Engineer: The target is a META domain-containing protein from Flavobacteriaceae.

Target sequence: MKNFITLLVLLMLIISCNDDNESVISATNLNVSSNAFESIRGKWELVSLDSQKMDATIVPPTTVTLEFESDLNEELKFFLGGNASCNQYGGELLKLDNNTIDFVQLYATEALCPEPSWNEFEAVYFSMLFNSTEYSLSSESLTLANDRETLLFTKAKE

Starting binder: EEELDEASELTLEKMKDKRGNEAFALRVRANGRSLFVVLKISEKEFRKELPEIIKAALAILEAA

Predicted complex (target, then binder):
């Protein structure tokens, strides 16, 4: 579990710590509300994936997870990560306000799953995650969506 | 061969997100494993930081 947080720190060195003082990836492009982040912090499990790109009956081999965490020692960096069908993934938030979500980076390992349909599910999941523009939250549910696609999660037990 | 023996394949692609923002994708393959990375940064910054991005991707693959 903590391997993804460690891996995220390695990528942060590339984006946050550039060679000169003039950085395009400066804090001016980051807008993550602390209150909004605390409302989504923790681990979520994917319940449904609604996309026209894929057969909705495909079921991945394991529960797809999404976890949000922060590194208080790294200038309020806000991370995400998890497991998809056969691969682990991570990333960093660019924006999070009352209803908007955006990412500065996403990365994933690319092991092939034994079943081609699981590879397809994983690819669609990553695409939907990368292209999410809005989120909504209820007491036990998190939705990530764009104008055409929706990911629905439920809060994982601690 | 040098450190690039560890990274037997490298692909680079310019793409856009749903909002039309420019993004850069790379795939780093080493020792039979691969990492896919998408970054929403400027082209100038991508070109400047590419060597360090590759090193970080290789480190992630080795740790994963």
């Amino acid at each position: 579990m903590k391997n993804f947080i460690t891996l995220l720190v390695l990528l942060m060195l590339i984006i946050s710590c550039n060679d000169d003082n003039e950085s395009v990836i400066s804090a001016t492009n980051l807008n993550v509300s602390s209150n909004a982040f605390e409302s989504i912090r923790g681990k979520w499990e994917l319940v449904s994936l609604d996309s026209q790109k894929m057969d909705a009956t495909i079921v991945p081999p394991t529960t797809v997870t999404l976890e949000f965490e922060s590194d208080l020692n790294e200038e309020l960096k806000f991370f995400l990560g998890g497991n998809a069908s056969c691969n682990q993934y991570g990333g960093e938030l660019l924006k999070l306000d009352n209803n908007t979500i955006d990412f500065v980076q996403l990365y994933a390992t690319e092991a092939l799953c034994p079943e081609p349909s699981w590879n397809e599910f994983e690819a669609v999941y990553f695409s939907m995650l990368f292209n999410s523009t809005e989120y909504s939250l209820s007491s036990e549910s998190l939705t990530l969506a764009n104008d055409r696609e929706t990911l629905l999660f439920t809060k994982a037990k601690e | 061969e040098e450190e690039l023996d560890e990274a037997s394949e490298l692909t680079l692609e310019k793409m856009k997100d749903k909002r039309g923002n420019e993004a850069f994708a790379l795939r780093v393959r080493a020792n039979g494993r691969s990492l896919f990375v998408v970054l929403k940064i400027s082209e100038k910054e991508f070109r400047k930081e590419l060597p360090e991005i590759i090193k970080a991707a290789l480190a992630i693959l080795e740790a994963a």

Analyst: The structures and binding effects here are model predictions, so experiments might show something different.

Engineer: The first mutant changes binder lysine 40 to arginine. On the third strand, Lys40 forms a salt bridge with target Asp102 and touches Phe103, Val104 and Phe130. Does this help or harm?

Analyst: It harms predicted binding, so the starting design remains the baseline. Arginine keeps the salt bridge, but side-chain packing against target Phe103 and Val104 goes. Its bulkier tip may fit less neatly.

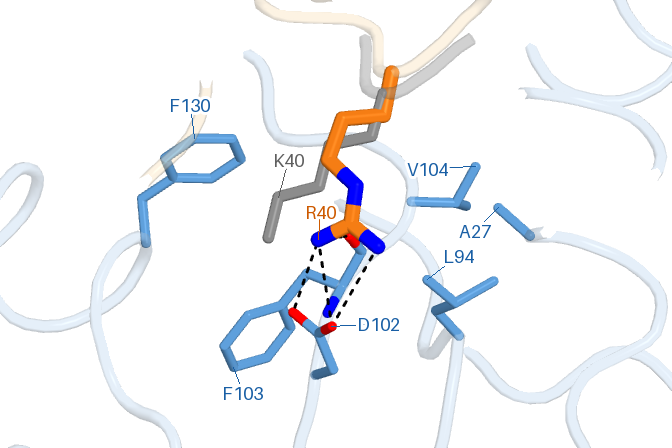
Lysine 40 to arginine near target Asp102, Val104 and Phe130, with the old side chain gray, the new one orange and target residues blue. Here and below, any dashes link polar atoms that lie close in one sampled model; a bond that most other predictions lack is treated as absent in the text.

Engineer: Should I prioritize lysine 40 to isoleucine, at that same salt bridge?

Analyst: No, predicted binding falls sharply, and no reliable complex emerges. Isoleucine is hydrophobic like lysine's stem, but probably lacks the reach and charge that target Asp102 needs.

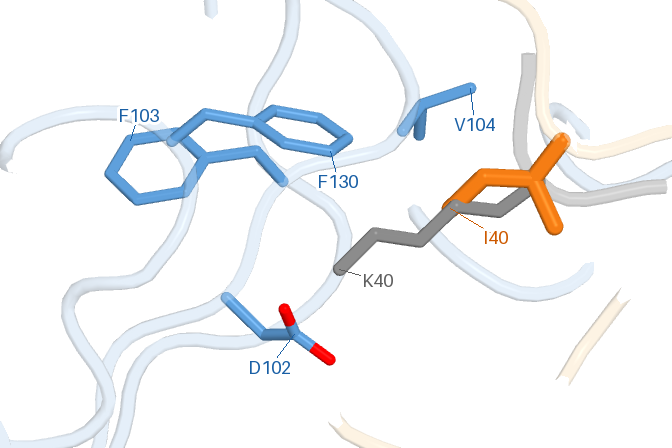
Lysine 40 to isoleucine near target Asp102 and Phe130.

Engineer: Binder Ile60, on the helix, touches target Leu7, Leu11 and Tyr107. Is isoleucine 60 to lysine an improvement or a regression?

Analyst: A predicted improvement, and the new baseline. The binder shifts, Lys60 keeps only target Tyr107, and binder Val37 gains target Gln105. Lysine may suit this spot because its stem can lie against the ring while its charge stays in water.

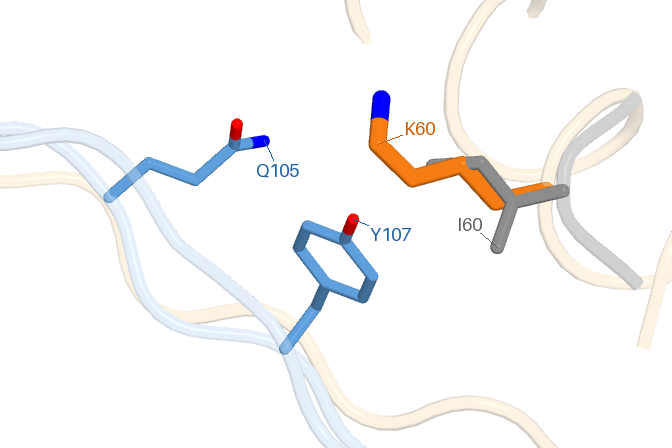
Isoleucine 60 to lysine near target Gln105 and Tyr107, with the old binder laid onto the new pose.

Engineer: Take glutamate 1 to serine, methionine 15 to phenylalanine and valine 38 to arginine. Binder Met15 and Val38 touch target Phe130, while Glu1 has no steady partner. Would these tighten or loosen the grip?

Analyst: Tighten it, the predictions say, and all three join the baseline. Phe15 and Arg38 still meet target Phe130 in a shifted pose. An aromatic ring or arginine's flat, charged tip could suit that ring, but neither edit is tested alone.

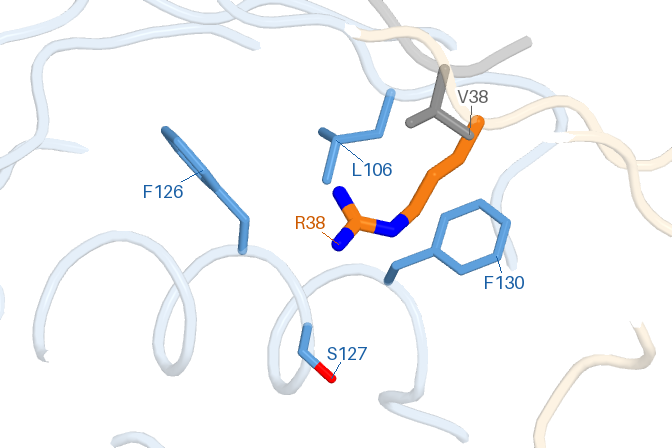
Valine 38 to arginine near target Leu106, Phe126 and Phe130.

Engineer: Good or bad for binding: alanine 30 to serine, phenylalanine 36 to leucine and alanine 56 to glutamine? Only binder Phe36 has steady contacts, pairing with target Ala108's backbone and touching Glu110.

Analyst: Neither, as modelled, so the baseline stays. Leu36 preserves both contacts, suggesting the ring is dispensable. Gln56 adds a hydrogen bond to target Glu22's backbone without a net gain.

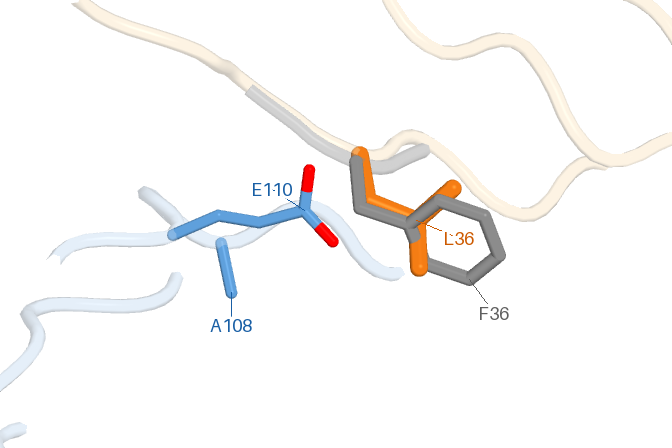
Phenylalanine 36 to leucine near target Ala108 and Glu110.

Engineer: How would asparagine 21 to histidine, arginine 27 to histidine and leucine 35 to glutamine change the interaction? Binder Asn21 grazes target Asp102, Arg27 forms a salt bridge with Glu110, and Leu35 rests on target residues 107 to 109.

Analyst: They are predicted to weaken it greatly, leaving no trustworthy pose. Histidine is shorter than arginine and mostly neutral, and glutamine makes a hydrophobic contact polar. Either could be responsible, as could His21.

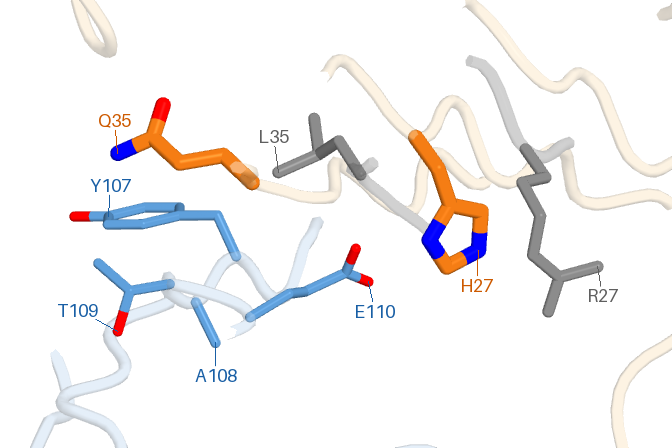
Leucine 35 to glutamine and arginine 27 to histidine near target Tyr107 through Glu110.

Engineer: Do phenylalanine 36 to leucine, valine 37 to methionine and glutamate 49 to glutamine help or harm? Binder Phe36 meets target Ala108 and Glu110, Val37 touches Gln105 and Tyr107, and Glu49 has no steady contact.

Analyst: They help in the prediction, and this mutant becomes the baseline. Leu36 keeps its contacts and Met37 retains target Tyr107. As the pose shifts, binder Gln49 hydrogen-bonds to target Val24's backbone, and binder Ile53 also packs against Val24. Anchoring the helix on that loop may explain the gain, though the edits share the credit.

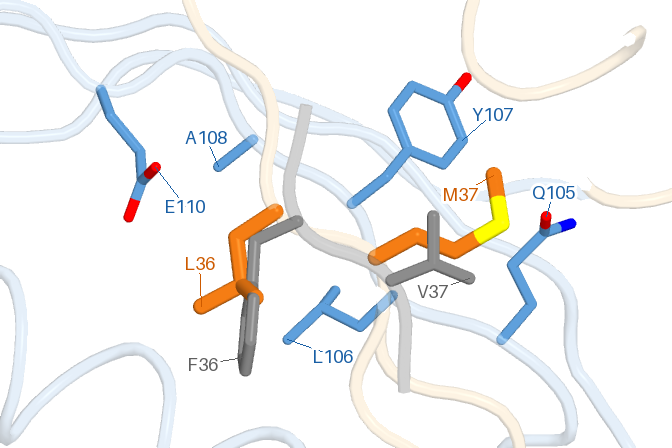
Phenylalanine 36 to leucine and valine 37 to methionine near target Tyr107, Ala108 and Glu110.

Engineer: Should I prioritize leucine 36 to phenylalanine, arginine 38 to isoleucine and lysine 60 to methionine? The side chains being replaced touch target Glu110, Phe130 and Tyr107, respectively.

Analyst: No, computed binding drops steeply. All three keep their partners, but the binder moves and its Ile53 leaves target Val24. Removing two positive charges may hurt against this acidic target, though the contacts alone don't explain so large a loss.

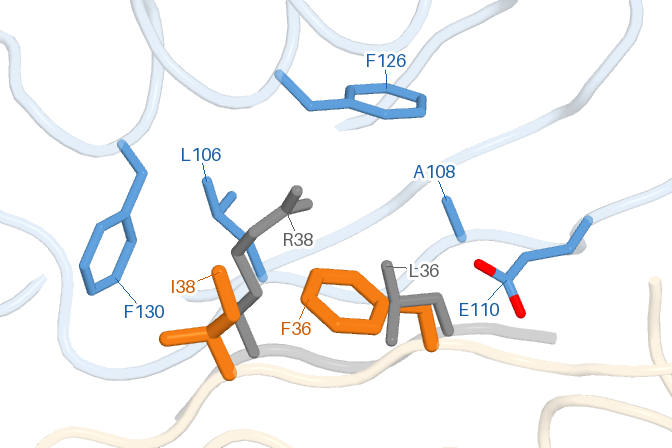
Arginine 38 to isoleucine and leucine 36 to phenylalanine near target Phe130 and Glu110.

Engineer: Binder Glu52 only brushes target Asn21 and Val24. Is glutamate 52 to aspartate an improvement or a regression?

Analyst: Neither; it is predicted to be on par, and isn't kept. Asp52 has no steady partner, so the position seems peripheral. Binder Ile53 loses target Val24 here too, suggesting that contact is dispensable.

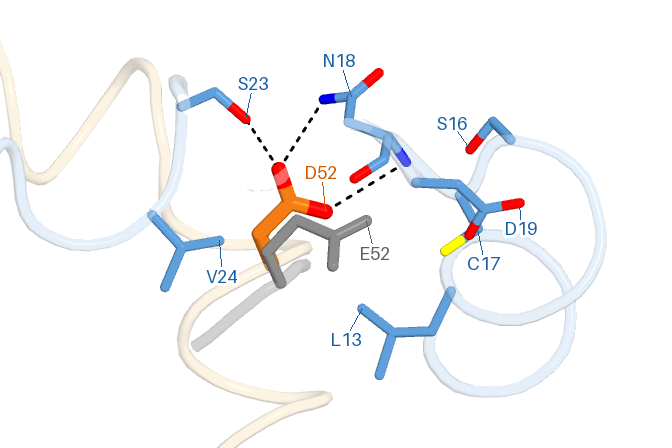
Glutamate 52 to aspartate near target Ser23 and Val24.

Engineer: Binder Asp17 sits close to the like-charged target Asp102. Would aspartate 17 to asparagine tighten or loosen the grip?

Analyst: Loosen it, according to the predictions. The pose shifts and Asn17 just grazes target Asn131. Removing a repulsion would normally be favorable, so the contacts leave this unexplained.

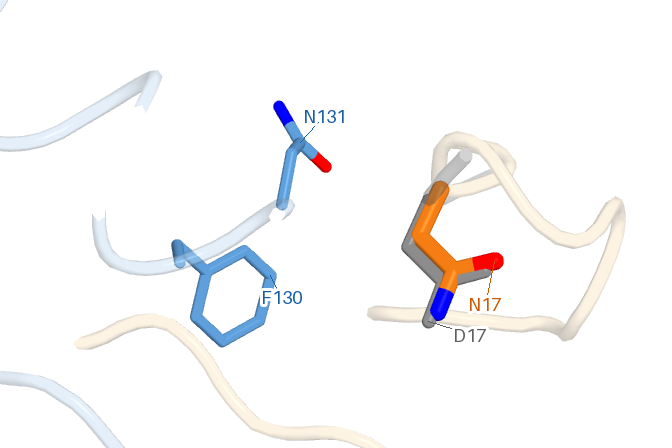
Aspartate 17 to asparagine near target Phe130 and Asn131.

Engineer: Good or bad: aspartate 5 to glycine, serine 34 to aspartate and lysine 40 to glutamate? Binder Asp5 has no steady partner, Ser34 hydrogen-bonds to target Glu110, and Lys40 pairs with Asp102.

Analyst: Very bad for predicted binding, with no dependable pose. Both new acids would face target acids, so repulsion is plausible, though the blame can't be divided.

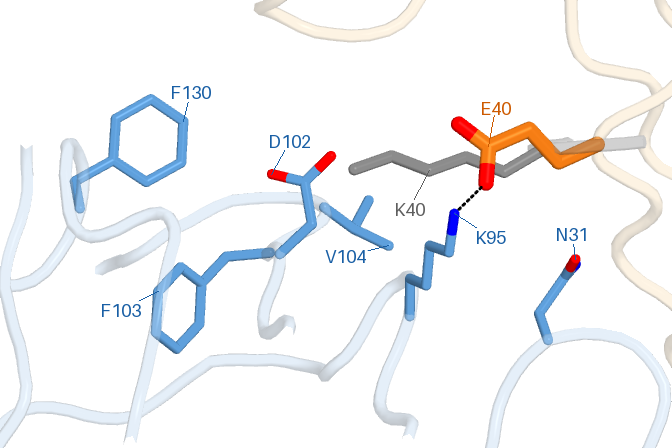
Lysine 40 to glutamate near target Asp102, Val104 and Phe130.

Engineer: How would arginine 19 to glutamate, leucine 35 to glutamine and glutamine 49 to isoleucine change things? Binder Arg19 forms a salt bridge with target Asp102 and hydrogen-bonds to the Ile101 and Thr133 backbones. Binder Leu35 touches target Tyr107 and Ala108, and Gln49 bonds to Val24.

Analyst: They would weaken modelled binding severely, and no convincing complex forms. Glu19 reverses the charge facing target Asp102, Gln35 is less hydrophobic, and Ile49's side chain cannot hydrogen-bond. Any of these might contribute.

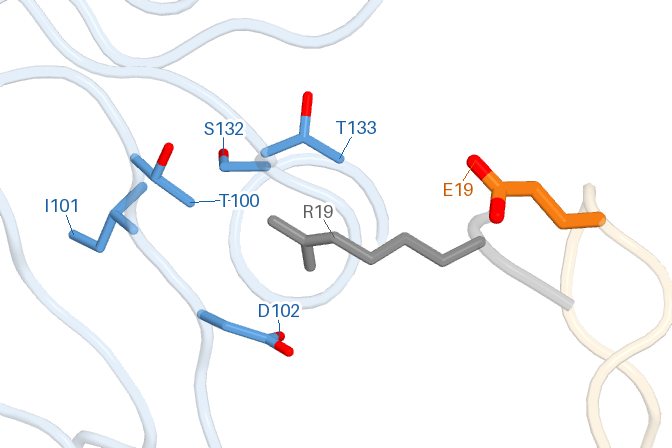
Arginine 19 to glutamate near target Ile101, Asp102 and Thr133, with the mutant laid onto the earlier pose.

Engineer: Does lysine 40 to aspartate alone help or harm? Besides reaching target Asp102, the lysine hydrogen-bonds to Phe130's backbone in this baseline.

Analyst: It harms predicted binding badly, leaving the pose uncertain. A short acid probably repels target Asp102, and cannot supply lysine's packing or donate that hydrogen bond.

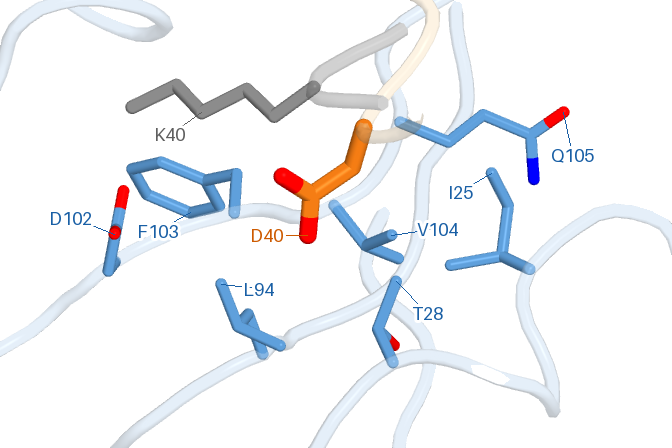
Lysine 40 to aspartate near target Asp102 and Val104, with the mutant laid onto the earlier pose.

Engineer: Should I prioritize glutamate 6 to aspartate, leucine 39 to lysine and lysine 40 to alanine? Binder Glu6 has no steady contact, Leu39 touches target Gln105, and Lys40 holds Asp102.

Analyst: No, expected binding falls a long way, with no reliable placement. Alanine cannot form the salt bridge, and a lysine one position earlier likely points to the strand's opposite face. The other two edits may add harm of their own.

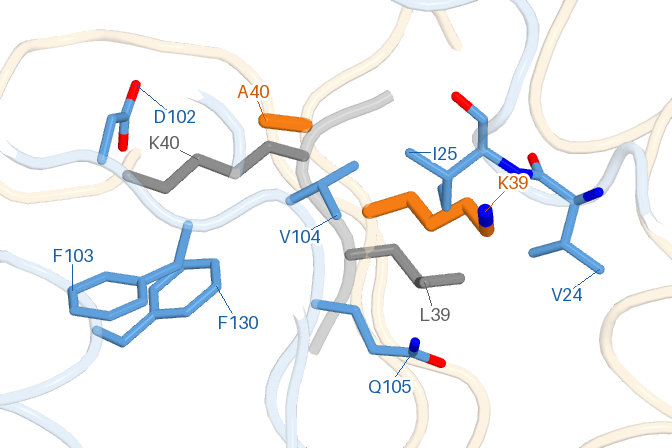
Lysine 40 to alanine and leucine 39 to lysine near target Asp102 and Gln105, with the mutant laid onto the earlier pose.

Engineer: Improvement or regression: serine 1 to lysine, glutamate 6 to glutamine and leucine 58 to glutamate? Binder Ser1 grazes target Met1, and the others have no steady contacts.

Analyst: A large predicted regression. None of the new residues holds the target, yet the pose shifts, binder Phe15 loses target Phe130, and binder Arg19 loses its bond to target Ile101. Perhaps a charge at 58 disturbs the helix's packing within the binder, but that edit isn't isolated.

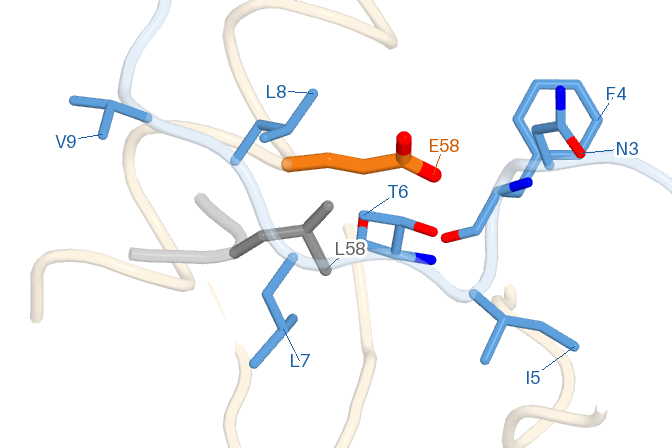
Leucine 58 to glutamate, with target Phe4, Leu7 and Leu8.

Engineer: Would glutamate 52 to alanine tighten or loosen the grip, given the glutamate's faint contact with target Asn21 and Val24?

Analyst: Likely neither, as computed, so the baseline holds. Ala52 skims target Asn21 and Ile25 in a shifted pose. Apparently neither length nor charge matters much here.

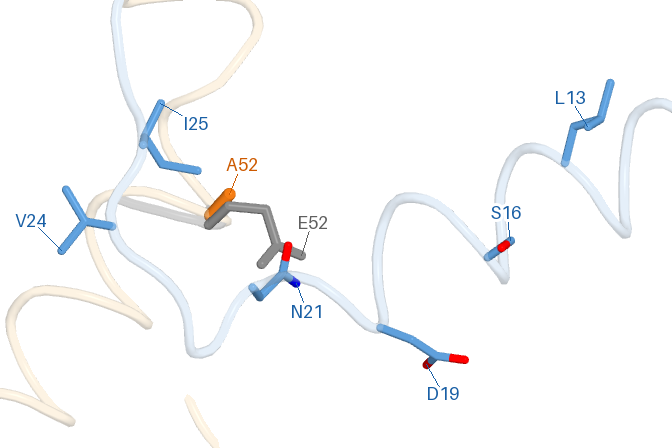
Glutamate 52 to alanine near target Asn21, Val24 and Ile25.

Engineer: Good or bad: alanine 7 to serine, lysine 40 to arginine and isoleucine 53 to valine? Binder Ala7 has no steady partner, Lys40 engages target Asp102, Val104 and Phe130, and Ile53 touches Val24.

Analyst: Neither in the prediction, and the baseline stays. Arg40 keeps those partners, while Val53 loses its contact. Binder Lys18 gains a salt bridge to target Glu149, but binder Arg19 loses some contacts. Arginine was worse at 40 earlier, so its fit seems to depend on its surroundings.

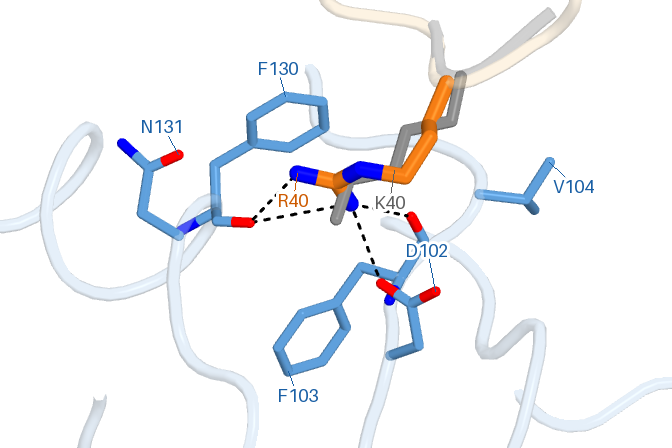
Lysine 40 to arginine near target Asp102, Val104 and Phe130.

Engineer: Which design is best overall?

Analyst: The baseline carrying binder Ser1, Phe15, Leu36, Met37, Arg38, Gln49 and Lys60. It is predicted to bind far better than the start, with a confidently modelled interface.

Final binder: SEELDEASELTLEKFKDKRGNEAFALRVRANGRSLLMRLKISEKEFRKQLPEIIKAALAKLEAA

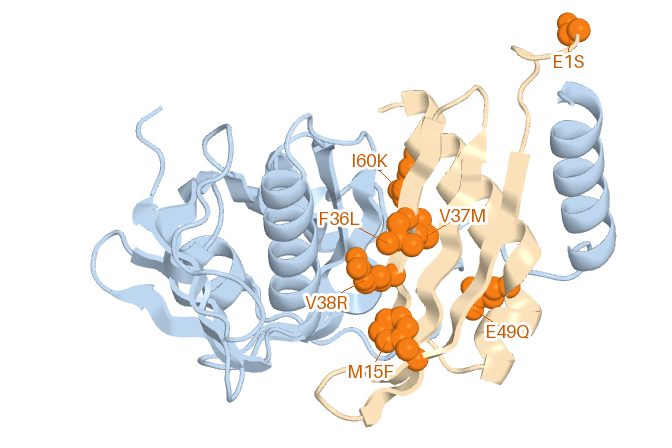
The final complex, with the target pale blue, the binder pale orange and side chains that differ from the start as orange spheres.

Engineer: What does this target want from a binder?

Analyst: The predictions favor a strand, binder residues 34 to 40, whose backbone pairs with target Glu110, Ala108, Leu106 and Val104. The clearest need is a long, positive side chain at binder 40, preferably lysine, facing target Asp102. Binder Arg19 and Arg27 add salt bridges to target Asp102 and Glu110.

With less certainty, since most were changed in groups, they favor binder Phe15 and Arg38 against target Phe130, binder Leu35, Met37 and Lys60 against target Tyr107, and a hydrogen-bond donor at binder 49 for target Val24. Binder position 52 tolerates smaller residues.

They disfavor acidic or short side chains at binder 40 and asparagine at 17. More tentatively, avoid acids at binder 19, 34 and 58, glutamine at 35, and removing the positive charges at 38 and 60.